Designing a nanobody against the Tevenvirinae modifier of suppressor tRNAs

The target, the modifier of suppressor tRNAs from Tevenvirinae (possibly one domain of it): MKQQLTQDQFEDILFNPDLTVVQKDVSGHLEHTTYAYVYQGALAVYAAVRHITEAGTTYWKEAI

The starting binder, a nanobody of 117 residues: EVQLVESGGGLVQTGGSLRLSCTASGSISSFFLMGWYRQVPGTQYELVAGIFADGSTRYEDSVKGRFTISRDNAKNTLYLQMNSLKPEDTGMYYCAGYTYSYPDMSWGQGTQVTVSS

Here is the predicted structure of the unmutated complex.
């Protein structure tokens, strides 16, 4: 379900001019998650995710 | 929809500099992501430089060290400082980005940059 991404792969998705992206940010104590929902027509098909913690930053994509 | 307008393009000699500006009809702080894209007619758009709301930046390999993207929220303006220009930098440059409220990327109309040898 989750596919690991590099930082560059995550950013490629967000900056790709051919995609439609909706971003949602969720913050908690010492934690921040960015969900970039990628659409095909009216349907979100996957989310690209950046998860920031004190331990570091991880990136993945997951099907919806 | 927020409208974006580019300016600062022109004709410049190899080794020269230009600064592109992009102003928004609404607040530039409403963008979670903005960037400069370029196109030579008959080619795909390519990202030149991008900036996230948190200030982190990304550059195409061919412009690293020569171009700098920046935001000035007080002036409601996105900038691209272009130094050490080369003929291969020639193209139409577009300001573009995503706001939190709209799913489609907002695009400006473009400003032409032409670098002569």
């Amino acid at each position: 379900m989750k596919q690991q991404l590099t930082q560059d792969q995550f950013e490629d998705i967000l900056f790709n001019p051919d995609l439609t992206v909706v971003q949602k940010d969720v913050s908690g104590h010492l934690e921040h998650t960015t969900y970039a929902y990628v659409y095909q027509g009216a349907l979100a098909v996957y989310a690209a995710v950046r998860h920031i913690t004190e331990a570091g930053t991880t990136y993945w994509k997951e099907a919806i | 929809e927020v409208q974006l307008v580019e300016s600062g393009g022109g004709l410049v000699q190899t080794g020269g500099s230009l600064r592109l500006s992009c102003t928004a009809s609404g607040s530039i702080s409403s963008f979670f992501l903005m960037g400069w894209y370029r196109q030579v007619p008959g080619t795909q758009y390519e990202l030149v430089a991008g900036i996230f709301a948190d200030g982190s930046t990304r550059y195409e390999d061919s412009v690293k060290g020569r171009f700098t993207i920046s935001r000035d929220n007080a002036k409601n303006t996105l900038y691209l400082q272009m130094n050490s220009l080369k003929p291969e930098d020639t193209g139409m440059y577009y300001c573009a980005g995503y706001t939190y409220s709209y799913p489609d990327m907002s695009w400006g109309q473009g400003t032409q940059v032409t670098v002569s040898s």

The site follows a target helix from Asp8 to Phe15, a loop at Asn16 and Pro17, and a strand from Leu19 to Gln23, with Arg50 on another strand. Numbering is sequential along each chain and follows no antibody scheme. All structures and binding effects described here are computed, and none has been measured. Each step makes one replacement in the binder and is compared with the working design, the best so far.

1. What does R58Y, in CDR2, do? The predicted effect is negative. The binder's Arg58 forms salt bridges with the target's Glu11 and Asp12, hydrogen-bonds to the Asp8 backbone and rests against Glu11 and Phe15. The tyrosine variant cannot be placed reliably, so its contacts are unknown, but this acidic helix face probably favors a positive charge. Arg58 stays.

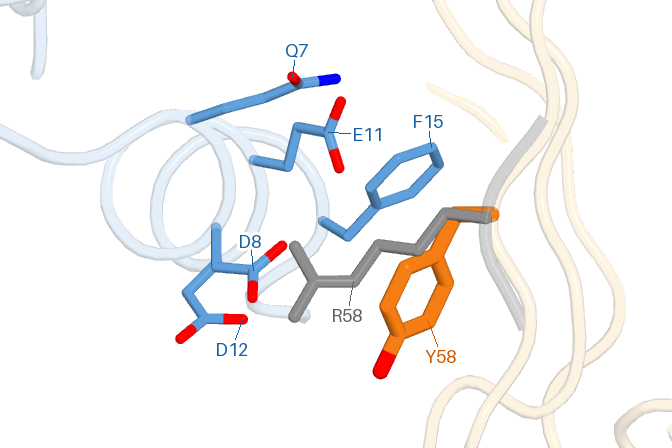
R58Y, overlaid on the earlier design's pose, with the old side chain gray, the new one orange and target residues, including Asp8, Glu11, Asp12 and Phe15, blue. These views use one predicted model apiece and draw its polar contacts as dashes; some don't hold up in repeat predictions, and the text doesn't count them.

2. How does M105F, in CDR3, fare? Predicted affinity is about the same. Methionine only brushes the target's Leu14 and Pro17, while phenylalanine settles against Pro17. That extra nonpolar contact seems to be worth little, and Met105 remains.

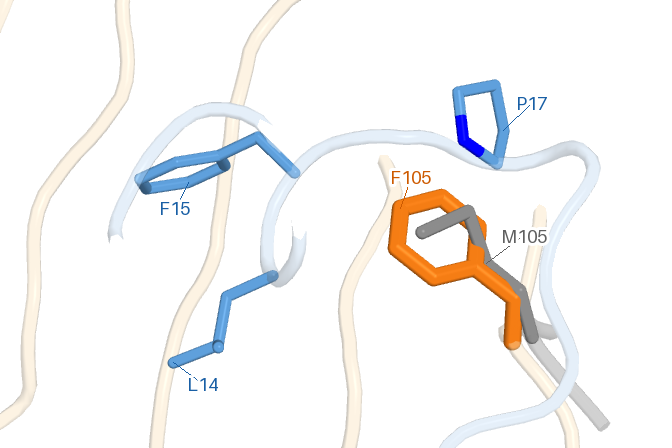
M105F with the target's Leu14, Phe15 and Pro17.

3. What follows from Y98K, in CDR3? Predicted affinity is much higher. Tyrosine hydrogen-bonds to the backbone of the target's Leu19 and lies against Val21. Lysine bonds to the backbones of Leu14, Asn16 and Leu19, probably because its compact, charged tip fits among the carbonyl oxygens where the helix ends. The binder's Phe32 also gains contact with Val21, and its Pro103 and Asp104 engage Thr20. Lys98 enters the working design.

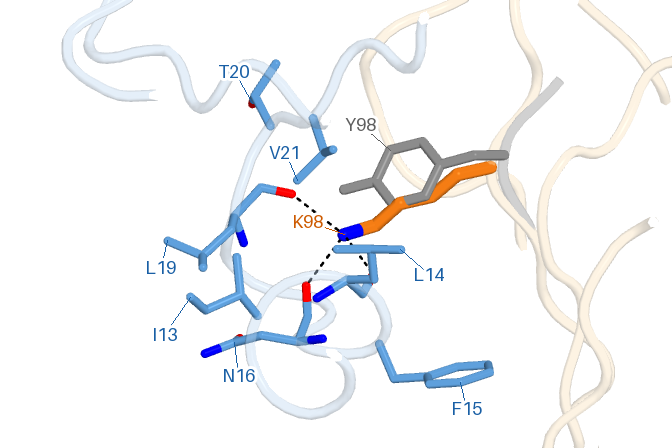
Y98K with the target stretch from Ile13 to Val21.

4. What happens with L33W, in CDR1? The predicted effect is strongly negative. Leucine sits against the target's Leu14 and Phe15, whereas the tryptophan variant has no dependable modelled position on the target. Both residues are hydrophobic, so the likely difficulty is the size of the indole ring. The replacement is dropped.

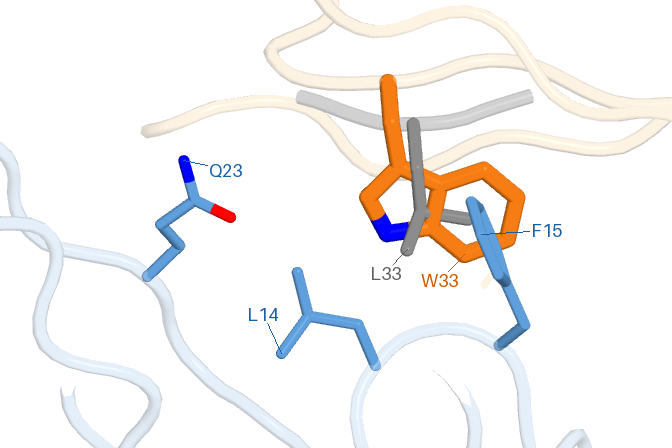
L33W with the target's Leu14, Phe15 and Gln23.

5. Where does F32D, also in CDR1, lead? It lowers predicted affinity. Phenylalanine covers the target's Val21 and Gln23, but the short, charged aspartate keeps no lasting contact. The binder's Lys98 trades its bonds to the Leu14 and Asn16 backbones for one to Val21, and its Asp54 loses a salt bridge with the target's Arg50. The ring may therefore help seat the wider interface, and Phe32 is retained.

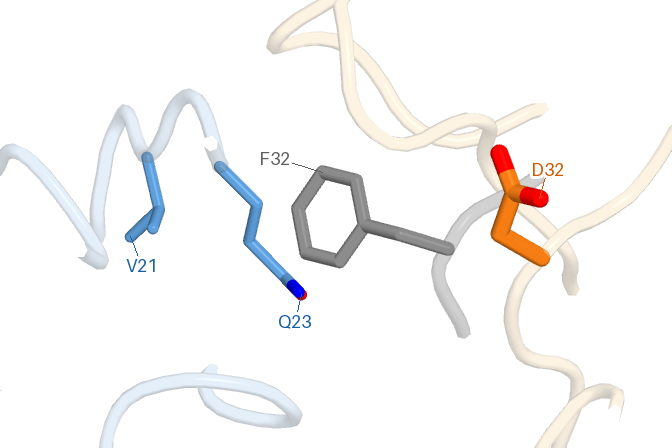
F32D with the target's Val21 and Gln23.

6. What is the effect of D54E, in CDR2? The predicted effect is neutral. Aspartate and glutamate both form a salt bridge with the target's Arg50, so the added length apparently matters little while the charge is preserved. The working design keeps Asp54.

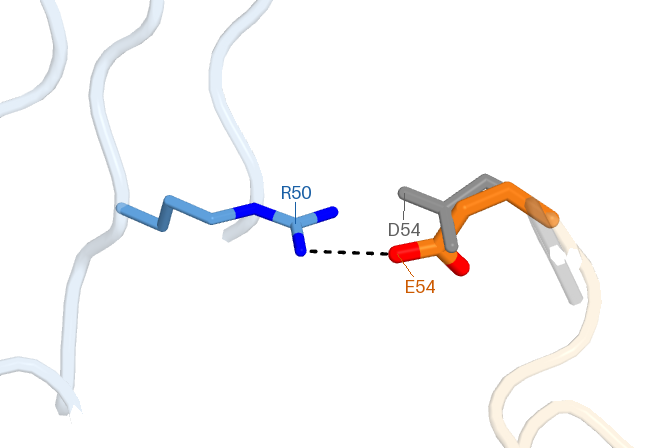
D54E with the target's Arg50.

7. How does F52S, in CDR2, compare? Predicted affinity is lower. Phenylalanine spans the target's Glu11, Leu14 and Phe15, while serine only grazes Phe15. It is probably too short to cover this face of the helix, and it is not adopted.

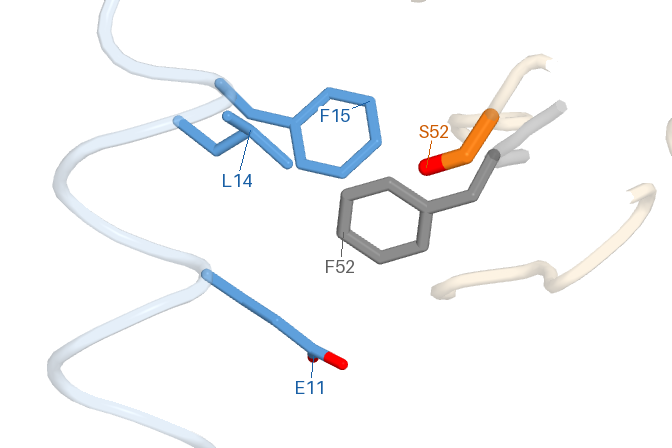
F52S with the target's Glu11, Leu14 and Phe15.

8. What comes of Y100A, in CDR3? Predicted affinity hardly moves. Tyrosine leans on the target's Gln23, and alanine makes no persistent contact. The binder's Tyr37 also loses its contact with Pro17. Since these losses carry no evident cost, the ring at 100 seems to contribute little. The working design is unchanged.

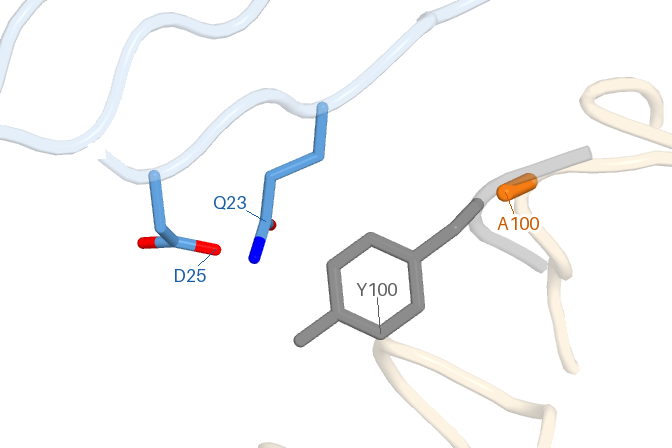
Y100A with the target's Gln23 and Asp25.

9. What does F52E, in CDR2, do? The predicted effect is positive. Like phenylalanine, glutamate lies against the target's Leu14 and Phe15, and it adds a salt bridge with Arg50, which the binder's Asp54 gives up. Unlike serine, it offers both reach and a complementary charge, which may outweigh its closeness to the target's negative Glu11. Elsewhere, the binder's Arg58 gains packing on Asp12 and its Tyr100 bonds to Asp25, while Phe32 loses its contact with Val21 and Pro103 its backbone bond to that residue. Glu52 is carried forward.

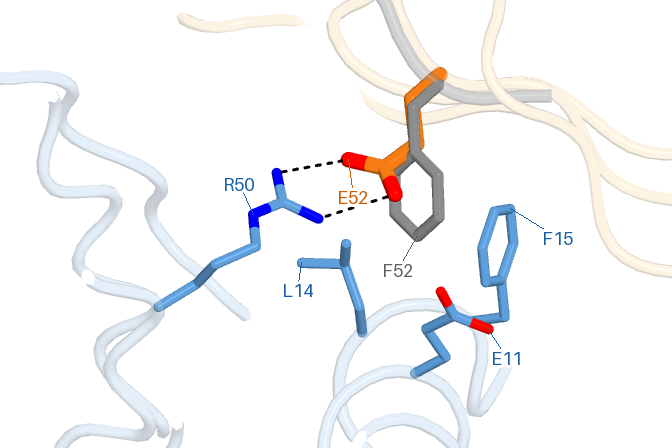
F52E with the target's Glu11, Leu14, Phe15 and Arg50.

10. How does L33I, in CDR1, fare? It raises predicted affinity greatly. Both isomers touch the target's Leu14 and Phe15, so the direct contacts do not explain the gain. Around them, the binder's Phe32 and Pro103 close on Val21, with Pro103 restoring its backbone hydrogen bond, although Glu52 leaves Leu14 and Tyr100 loses its bond to Asp25. Isoleucine branches nearer the backbone and may let the loops sit better along the target strand. Ile33 joins the working design.

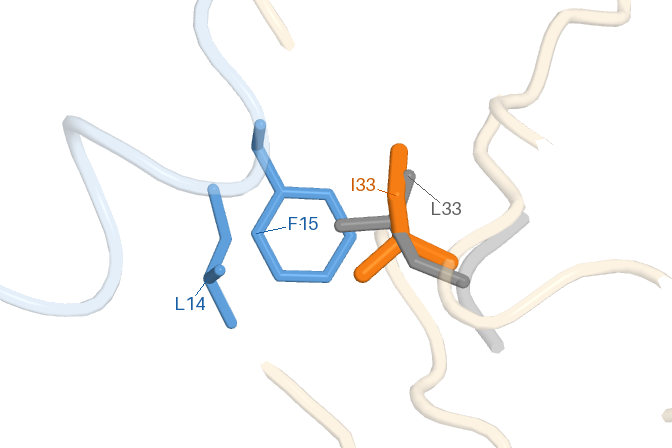
L33I with the target's Leu14 and Phe15.

11. What happens with K98R, in CDR3? The predicted effect is negative. Arginine keeps lysine's hydrogen bonds to the backbones of the target's Leu14, Asn16 and Leu19, and also presses on Val21. The binder's Glu52 regains Leu14, but Pro103 loses packing on Val21 and Asp104 on Thr20. The broader guanidinium group may nudge CDR3 away from the strand, so charge alone seems insufficient. Lys98 is kept.

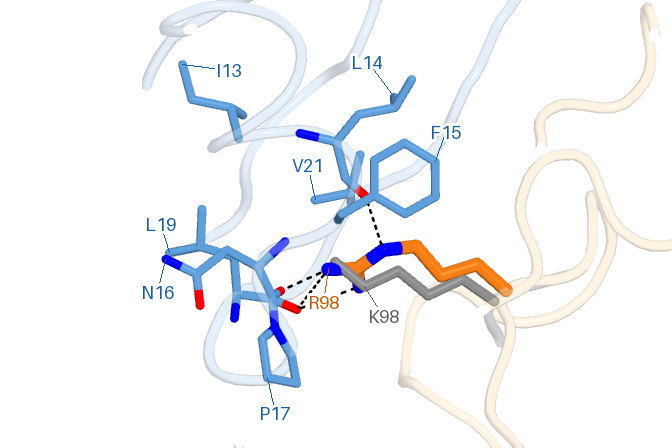
K98R with target residues including Leu14, Asn16, Leu19 and Val21.

12. What follows from G50Y, in CDR2? Predicted affinity falls sharply. The binder's Gly50 has only a glancing contact with the target's Phe15, while tyrosine lies against Glu11 and Phe15 and hydrogen-bonds to Glu11. Its neighbors shift: Glu52 moves from Phe15 to Leu14, Tyr37 gains packing on Phe15, and Arg58 loses its bond to the Glu11 backbone while gaining a salt bridge with Asp8. These contacts do not readily account for so large a drop. Gly50 stays.

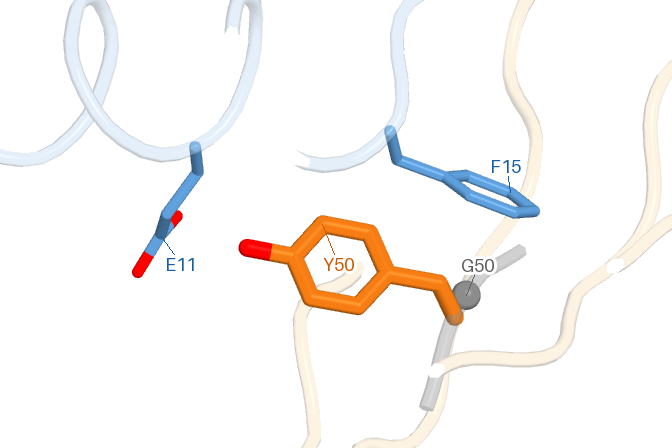
G50Y with the target's Glu11 and Phe15.

13. What is the effect of G50F at the same position? Predicted affinity is essentially level with the working design. Phenylalanine reaches the target's Glu11 and Phe15, well beyond glycine's light touch. The binder's Tyr37 and Met105 gain packing on Phe15 and Arg58 on Asp8, but again Glu52 loses Phe15 and Arg58 its bond to the Glu11 backbone. A ring evidently fits, which suggests that tyrosine's penalty comes from its hydroxyl, perhaps through tight space or poor solvation. With no gain, glycine remains.

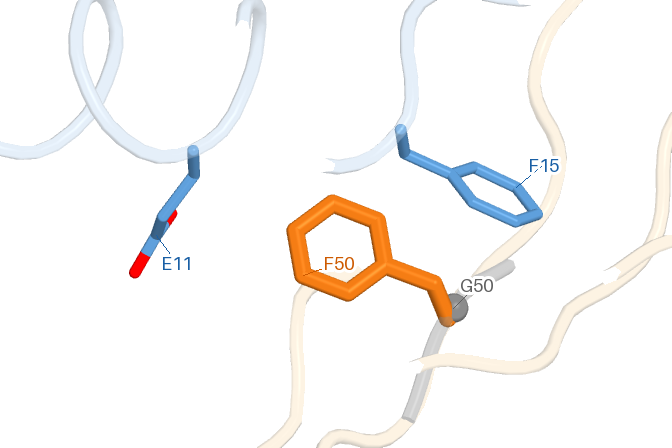
G50F with the target's Glu11 and Phe15.

14. Where does Y100N, in CDR3, lead? Predicted affinity is higher. Tyrosine by now only skims the target's Gln23 and Asp25, whereas asparagine hydrogen-bonds to the Gln23 backbone. The binder's Pro103 loses packing on Val21 and Asp104 on Thr20. Because alanine made no difference earlier, the gain plausibly comes from the new bond more than from removing the ring. Asn100 becomes part of the working design.

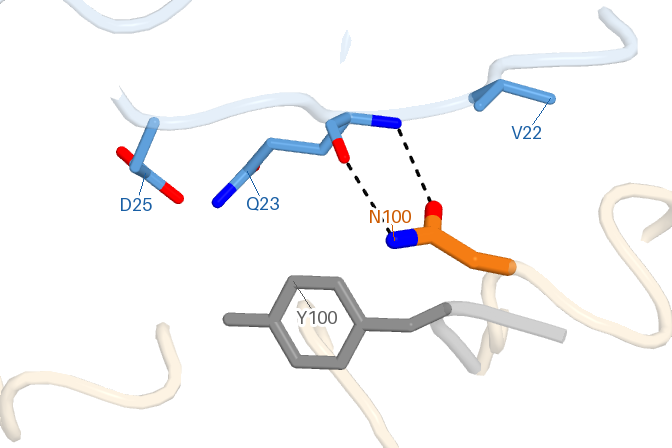
Y100N with the target's Val22, Gln23 and Asp25.

15. How does K98Y, in CDR3, compare? The predicted effect is strongly negative. Of lysine's backbone partners on the target, Leu14, Asn16 and Leu19, tyrosine keeps only Leu14, and its ring lies on Val21. The binder's Phe32 loses contact with Val21, and Pro103 loses its backbone bond there. As in step 3, a slender charged side chain appears to suit this spot far better than a ring. Lysine is retained.

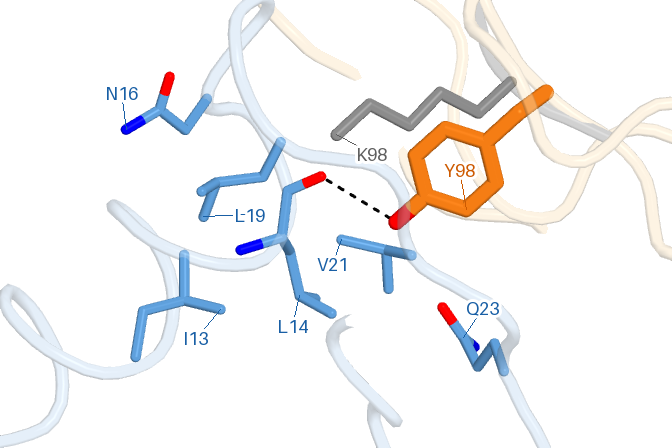
K98Y with target residues including Leu14, Asn16, Leu19 and Val21.

16. What comes of P103A, in CDR3? Predicted affinity goes down. Proline nestles against the target's Thr20 and Val22 and makes a backbone-to-backbone hydrogen bond with Val21. Alanine only brushes the strand from Leu19 to Val22, though the binder's Phe32 gains contact with Leu14. Proline's ring probably both supplies surface and holds the loop in shape for pairing with the strand. Pro103 stays.

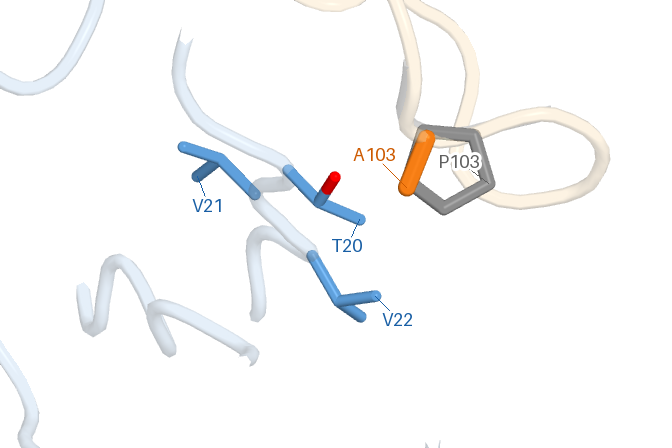
P103A with the target's Thr20, Val21 and Val22.

17. What does I33Y, in CDR1, do? Predicted affinity is much lower. Isoleucine touches the target's Leu14 and Phe15, while tyrosine touches only Phe15. The binder's Lys98 loses its bond to the Leu14 backbone, and Pro103 its bond to Val21. Together with the tryptophan result, this suggests that a large aromatic group here pushes the surrounding interface out of place. Ile33 is kept.

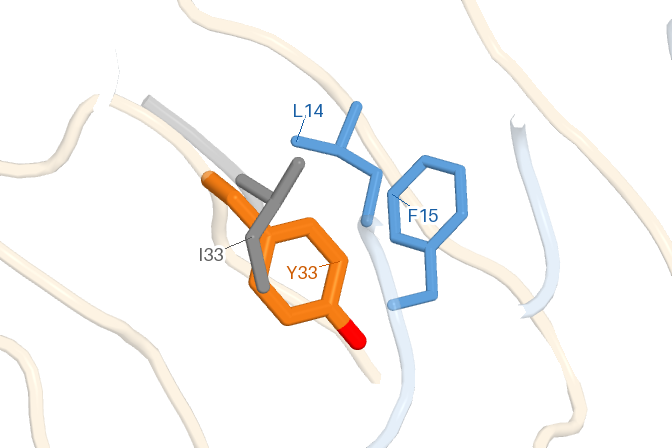
I33Y with the target's Leu14 and Phe15.

The best design overall carries L33I, F52E, Y98K and Y100N. Its predicted affinity is far higher than that of the starting binder, and its interface is modelled with confidence.

Its sequence: EVQLVESGGGLVQTGGSLRLSCTASGSISSFFIMGWYRQVPGTQYELVAGIEADGSTRYEDSVKGRFTISRDNAKNTLYLQMNSLKPEDTGMYYCAGKTNSYPDMSWGQGTQVTVSS

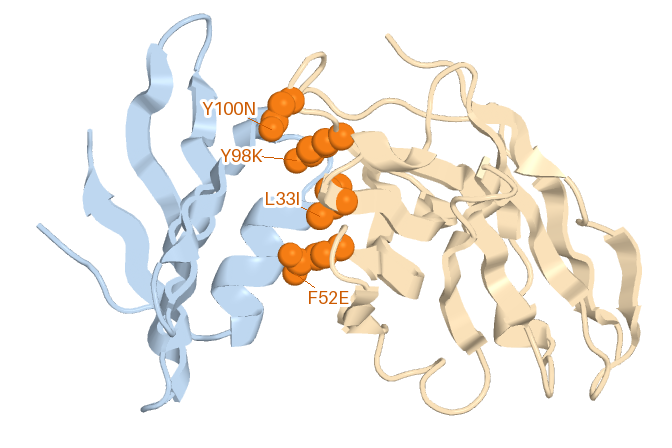
The whole final complex, with the target pale blue, the binder pale orange and the side chains that differ from the start as orange spheres.

What does this target want from a binder? At the end of the target helix, the predictions favor lysine at binder position 98, bonding to the backbones of Leu14, Asn16 and Leu19, and a compact aliphatic residue at 33, best of all isoleucine, against Leu14 and Phe15. For the charged surface, they favor arginine at 58 facing Glu11 and Asp12, and glutamate at 52, which covers part of the helix and reaches the target's Arg50.

Along the target strand, they favor the binder's Phe32 over Val21 and Gln23, Pro103 pairing with the Val21 backbone, and Asn100 bonding to the Gln23 backbone. The framework residues Tyr37, Leu47 and Trp107 sit around Phe15 and Pro17 and Asp104 bonds to Thr20, though none of these binder positions is varied. Conservative replacements at 54 and 105 make little predicted difference.

The predictions disfavor large aromatics at binder position 33, tyrosine at 50, 58 or 98, and even arginine at 98. They also disfavor giving up surface with aspartate at 32, serine at 52 or alanine at 103.